# Nanobody variants against Fur-regulated basic protein FbpA

Target, FbpA: MSEEQATKEVKAALRRFSRHELEITAEQYIRYEELKGKLVKISESDIKLMTDNQLRKFIYERDFPDEKWIR

Starting nanobody: EVQLVESGGGLVQPGGSLRLSCAASGFTFYRNMTIGWVRRAPGKGEELVARIIVGDGDTYYADSVKGRFTISADISKNTAYLQMNSLRVEDTAVYYCARSPFKMLGISGFDIWGQGTLVTVSS

Modelled complex:
């Protein structure tokens, strides 16, 4: 499957996700990166302060680091 | 129509092996997607047995199955597998395949679920 199809599916999912689903996903991304030994600048408590769209951007740009999230 | 279809369940004696398959249709596997196996035994809640992040092959296993079960994914066949070895009576459950469009560490966030396949481990 092409990268274009993957980005289309991920964008659609991010737009569908509820606030709770976005928070859980972002928290898991933080923990995943910490398990891989990466320095994560955003804490799990910071997630509670982010808007839904900030959470979408956080998740999307981690999956596709050469792209920008566009609302 | 987007679906996951499980197969390979059945009746097996303790110590036996089974391989479960989870075939996707209506969508294709991609690298940051997660496929998981969740089981539900009578009188118990749902337990995430194993999950794999498709692209990098990062796996998680419940402590109850570590060393006995192996999850894998084959992007070219759009199918995930759970190899279950050294089966025990307590492994008896309905096993569900599930998909998240994101990297998942736990049971929350699966948005597509299969119908389930019954595994019975009995003498």
């Amino acid at each position: 499957m092409s990268e274009e199809q993957a980005t289309k599916e991920v964008k659609a999912a991010l737009r569908r996700f509820s606030r709770h689903e976005l928070e859980i996903t972002a928290e898991q991304y933080i923990r995943y990166e910490e398990l891989k030994g990466k320095l994560v600048k955003i804490s799990e408590s910071d997630i509670k302060l982010m808007t839904d769209n900030q959470l979408r951007k956080f998740i999307y740009e981690r999956d596709f680091p050469d792209e920008k999230w566009i609302r | 129509e987007v679906q996951l279809v499980e197969s390979g369940g059945g009746l097996v004696q303790p110590g036996g092996s089974l391989r479960l398959s989870c075939a996707a249709s209506g969508f294709t596997f991609y690298r940051n997607m997660t496929i998981g196996w969740v089981r539900r035994a009578p009188g118990k809640g749902e337990e995430l047995v194993a999950r794999i992040i498709v692209g990098d092959g990062d796996t998680y296993y419940a402590d109850s199955v570590k060393g006995r079960f192996t999850i894998s994914a084959d992007i070219s066949k759009n199918t995930a597998y759970l190899q279950m070895n050294s089966l025990r009576v307590e492994d008896t459950a309905v096993y569900y395949c599930a998909r998240s469009p994101f990297k998942m560490l736990g049971i929350s966030g699966f948005d597509i679920w299969g119908q389930g396949t019954l595994v019975t481990v009995s003498s």

The site on FbpA is mostly helical. The binder's CDR3 lies against a largely nonpolar patch around target V10, F17 and Y29. CDR2 meets target Y32 and K36, while CDR1 reaches the acidic target residues E3 and D63. Numbering is sequential along each chain and follows no antibody scheme.

All structures and binding outcomes here are predictions, with no measured affinities behind them.

## 1. K103→Q

Binder K103, in CDR3, rests against target Y29 and Y32, and its backbone hydrogen-bonds to Y29. In the K103→Q mutant, predicted recognition of the target is poorer than in the starting design.

No reliable pose emerges, so contacts cannot explain the loss. Lysine stays.

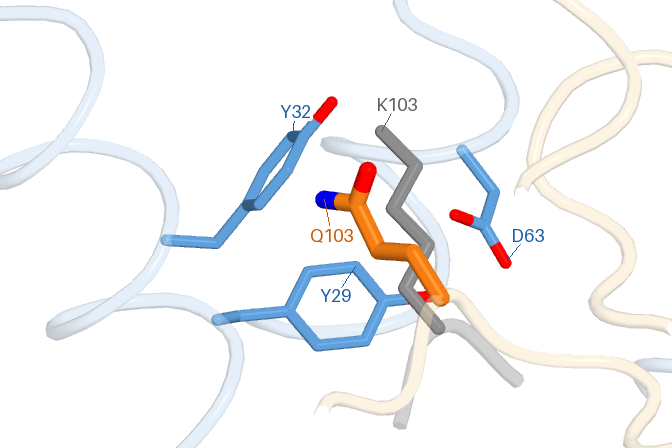
K103→Q beside target Y29, Y32 and D63, with the old side chain gray, the new one orange and target residues blue. These views use one predicted model apiece and draw its polar contacts as dashes; the text goes by what most predictions agree on, which may be fewer bonds.

## 2. N32→H

Binder N32, in CDR1, lies against target D63 and hydrogen-bonds to both its backbone and side chain. With N32→H, predicted binding improves, and the replacement is carried forward.

Histidine gives up the side-chain bond but reaches target F64, and binder K103 gains a salt bridge to target D63. The ring packing and charge pairing probably outweigh losses elsewhere: binder R31's bond to the target D63 backbone and binder D58's packing against target Y32.

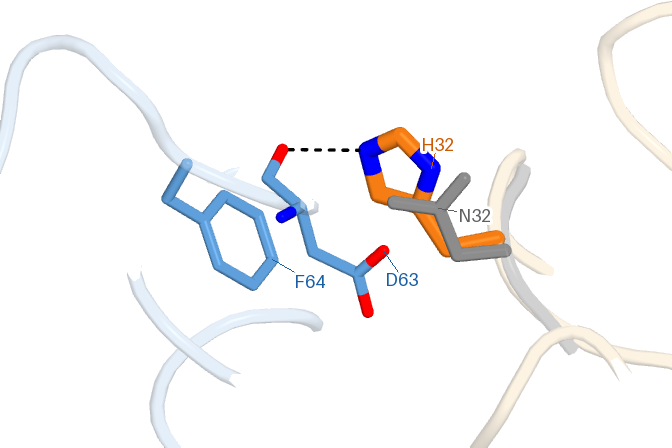
N32→H with target D63 and F64.

## 3. P101→L

Binder P101, in CDR3, touches target A13. Due to P101→L, the modelled interaction is reinforced, making this the best design so far.

Leucine contacts target E9 and V10 instead, while binder D111 loses its salt bridge to target R16. A larger nonpolar side chain may cover this helix better, or removing proline may let the loop settle.

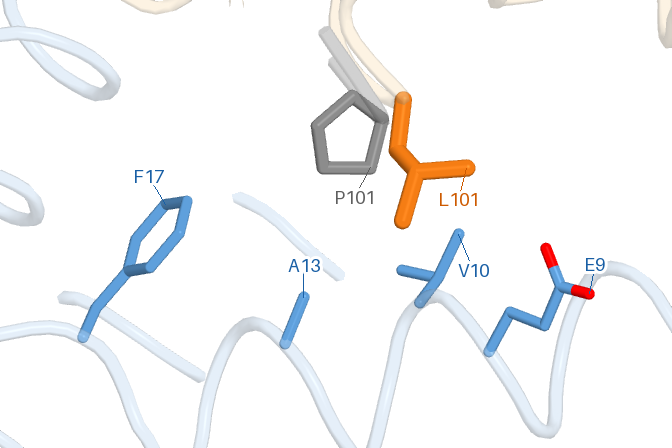
P101→L with target E9, V10, A13 and F17.

## 4. K103→S

Binder K103 now pairs with target D63 as well as contacting target Y29 and Y32. As I read the prediction, K103→S is a large loss for binding.

Serine keeps the backbone bond and packing at Y29 but reaches neither Y32 nor D63. Lysine, which is retained, probably suits this spot by laying its hydrocarbon stem along the rings and presenting a positive tip to the acid.

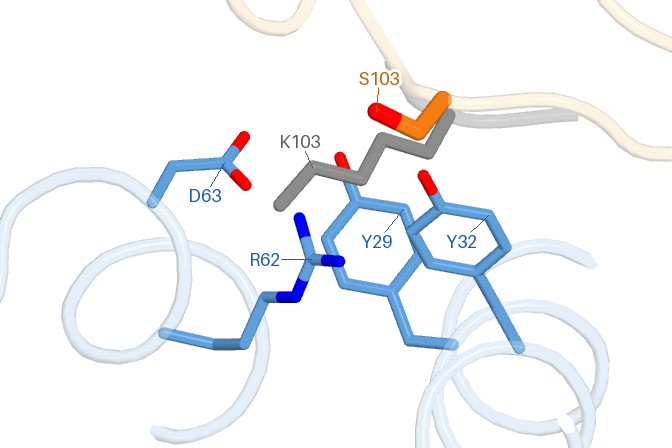
K103→S with target Y29, Y32, R62 and D63.

## 5. F102→I

Binder F102, in CDR3, nestles among target V10, A13, L14, F17, T25, Y29 and I59. With F102→I in place, the binder is predicted to fall far short of the best design so far.

Isoleucine misses target A13, L14 and I59, and binder T28, Y30 and M104 also lose packing. A smaller, branched side chain apparently cannot fill the ring's space, so phenylalanine stays.

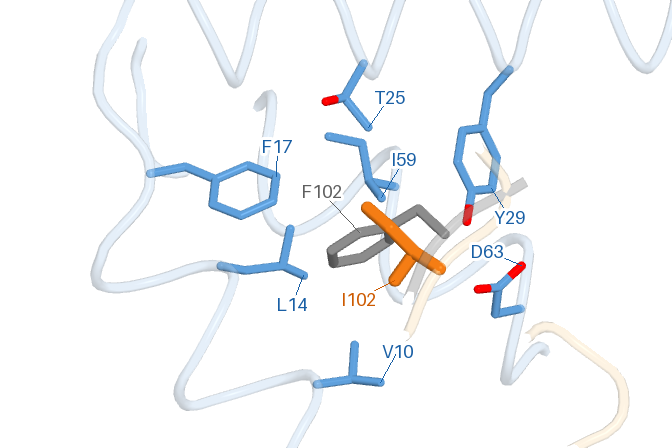
F102→I amid target V10, L14, F17, Y29 and I59.

## 6. G106→I

Binder G106, in CDR3, only grazes target Q28. Computed against the best design so far, G106→I is positive for binding and joins H32 and L101.

Isoleucine lies against target I24 and Q28. The likely benefit is burial of helix surface that glycine, lacking a side chain, leaves uncovered.

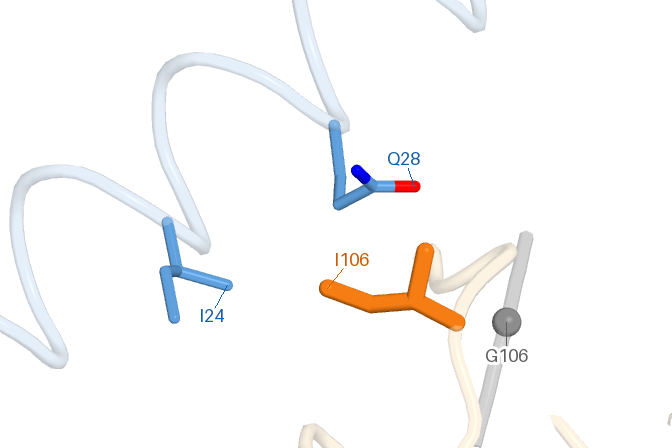
G106→I with target I24 and Q28.

## 7. F102→I

This replacement recurs with binder I106 present, while F102 occupies the same nonpolar pocket. In this mutant, predicted recognition is far poorer, and F102 is kept.

Isoleucine holds only target V10 and F17. Binder Y30 and M104 lose packing, and binder L105 shifts its packing from target R31 to Q28. The added contact at position 106 does not seem to compensate for an underfilled pocket.

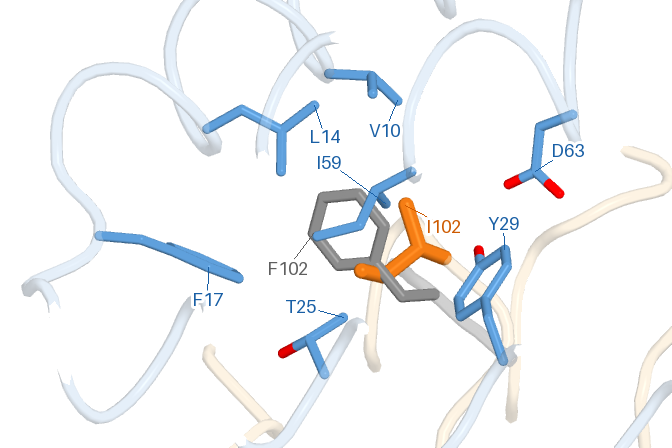
F102→I with target V10, L14, F17, T25, Y29 and I59.

## 8. F102→S

The ring of binder F102 spans the pocket from target V10 and L14 to Y29 and I59. With F102→S, predicted binding suffers greatly, and the mutant is set aside.

The complex has no dependable pose. Serine is small and polar, so it presumably forfeits the hydrophobic burial that the ring provides.

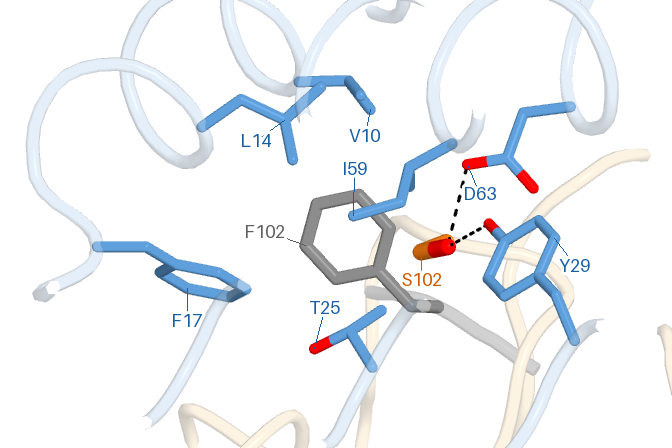
F102→S with target V10, L14, F17, Y29 and I59.

## 9. T28→S

Binder T28, in CDR1, touches target M1 and hydrogen-bonds to its backbone. After T28→S, the modelled interaction is essentially undisturbed.

Serine makes the same contacts, suggesting that threonine's methyl group adds little. The best design so far keeps T28.

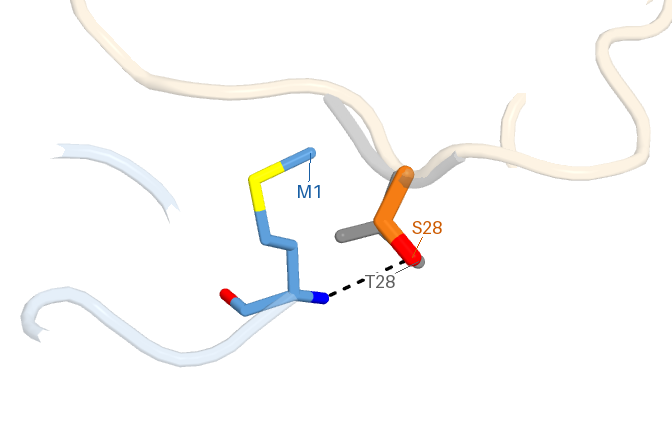
T28→S beside target M1.

## 10. L101→N

In the best design so far, binder L101 now only brushes target E9 and A13. I read L101→N as a large predicted loss for binding, so leucine remains.

The mutant cannot be placed with confidence, and leucine's light contacts do not explain so large a drop. Leucine may support the loop's shape beside binder F102 in a way that polar asparagine cannot.

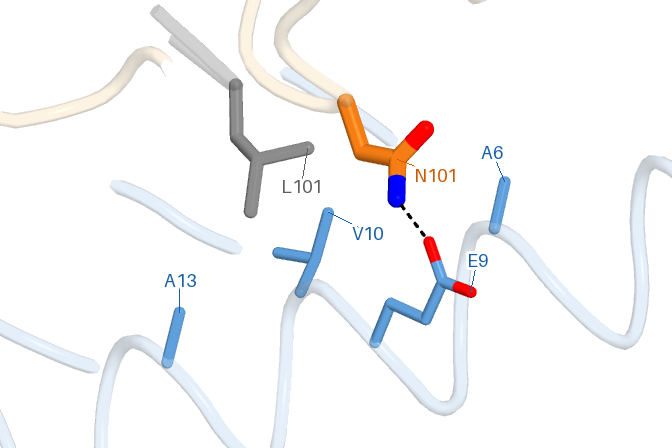
L101→N with target A6, E9, V10 and A13.

## 11. K103→P

Binder K103 bonds to target Y29 through its backbone, lies along target Y29 and Y32, and pairs with target D63. With K103→P in place, the binder is expected to underperform the best design so far by a wide margin.

Proline still touches both tyrosines but has neither a backbone NH nor a charge, which likely explains the lost hydrogen bond and salt bridge. Binder H32 gains hydrogen bonds to target Y29 and D63, but binder D58 loses its bridge to target K36, and binder Y30 and F102 shed some packing. Lysine stays.

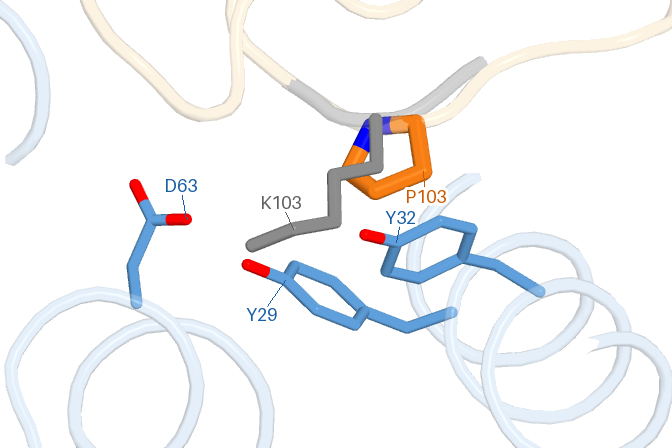
K103→P with target Y29, Y32 and D63.

## 12. I53→M

Binder I53, in CDR2, leans on target Y32. Computed against the best design so far, I53→M is about flat for binding and is not adopted.

Methionine keeps that contact, while binder L105 gains target Y32 and binder I106 loses target I24. Either nonpolar side chain seems adequate against the ring.

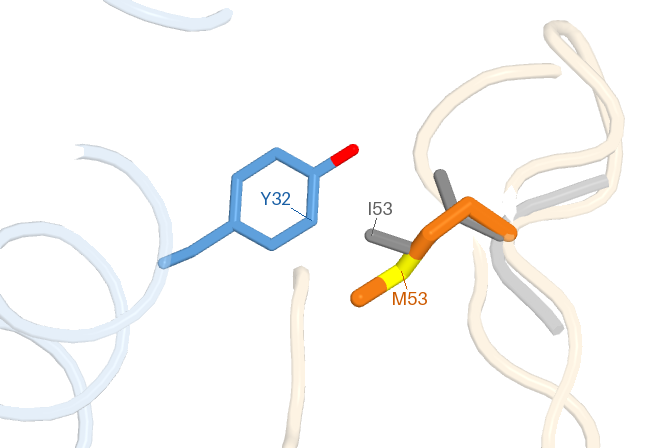
I53→M beside target Y32.

## 13. K103→Y

Binder K103 combines packing against target Y29 and Y32 with polar links to target Y29 and D63. In the K103→Y mutant, predicted recognition is poorer, and lysine is retained.

Tyrosine preserves the packing but neither link. Binder R31 regains its bond to the target D63 backbone, while binder Y30 and L105 lose packing. Aromatic contact may soften the loss relative to serine or proline without matching lysine.

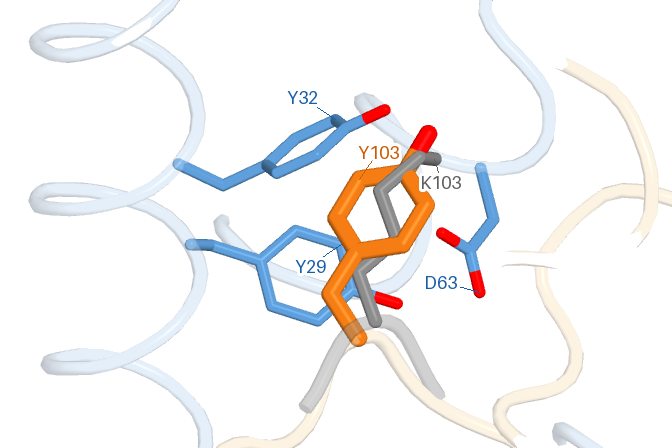
K103→Y with target Y29, Y32 and D63.

## 14. H32→K

Binder H32 sits against target D63 and F64 and bonds to the D63 backbone. With H32→K, computed binding suffers, so histidine stays.

Lysine keeps the D63 contacts but loses F64 and forms no salt bridge. Asparagine also misses F64, which suggests that histidine's advantage lies in contact between the rings.

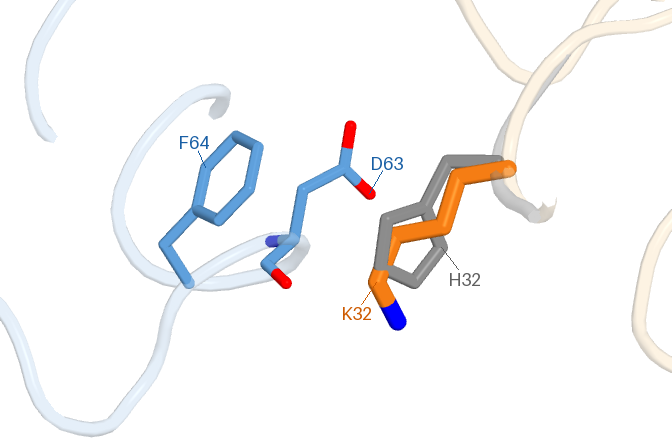
H32→K with target D63 and F64.

## 15. I106→S

Binder I106 covers target I24 and Q28. Due to I106→S, the predicted interaction is undermined, and isoleucine is kept.

Serine, like glycine, scarcely reaches Q28, and a new contact between binder L105 and target Y32 does not make up the difference. Nonpolar bulk appears to matter here.

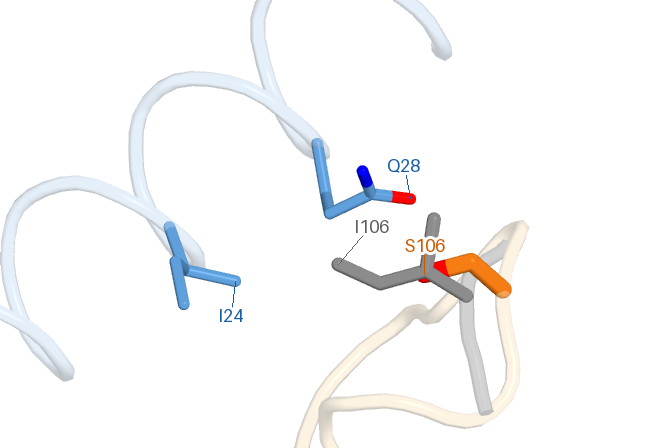
I106→S with target I24 and Q28.

## 16. L105→I

Binder L105, in CDR3, rests against target R31, and its backbone hydrogen-bonds to target Q28. As I read the prediction, L105→I is a loss for binding, so leucine remains.

Isoleucine loses both interactions and merely skims Q28, while binder Y30 loses target V10. The two side chains are isomers, so branching closer to the backbone is the likely problem.

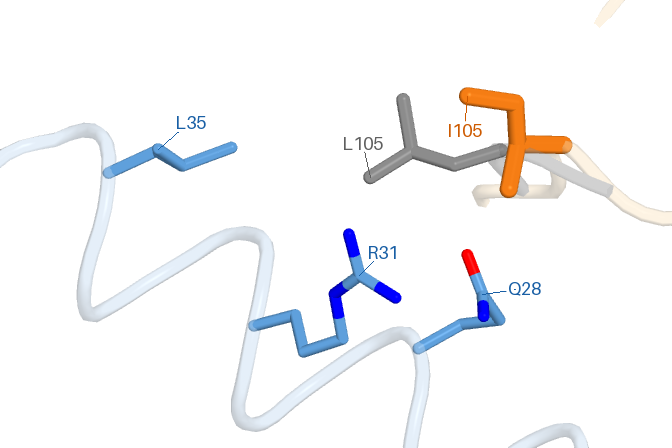
L105→I with target Q28, R31 and L35.

## The final design and what the target favors

The best design overall carries N32→H + P101→L + G106→I. It is predicted to bind far better than the start, and its interface is modelled with confidence.

Final nanobody: EVQLVESGGGLVQPGGSLRLSCAASGFTFYRHMTIGWVRRAPGKGEELVARIIVGDGDTYYADSVKGRFTISADISKNTAYLQMNSLRVEDTAVYYCARSLFKMLIISGFDIWGQGTLVTVSS

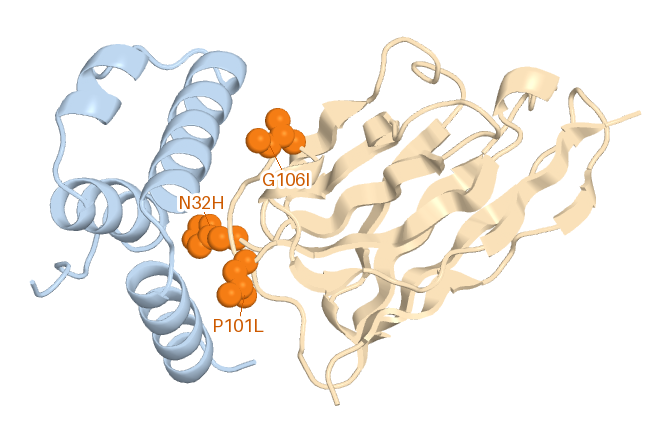
The whole final complex, with the target pale blue, the binder pale orange and the side chains that differ from the start as orange spheres.

The predictions favor an interface built around binder F102 and K103. Position 102 calls for a large aromatic side chain in the target's nonpolar pocket. Position 103 does best with a long, positive side chain that runs along target Y29 and Y32 to D63, and a backbone free to hydrogen-bond. Around them, nonpolar binder residues are preferred: leucine at 101 and 105, and isoleucine at 106 against target I24 and Q28.

In CDR1, the predictions favor histidine at binder position 32, touching target D63 and F64. Binder positions 28 and 53 tolerate the conservative replacements tried. The polar contacts from binder R31, D56 and D58 to target E3, Y32 and K36 are present in the final model, but no mutant tests them directly.

On these predictions, the binder replacements to avoid are smaller side chains at 102, uncharged residues at 103 (especially serine or proline), small polar residues at 101 or 106, lysine at 32 and isoleucine at 105.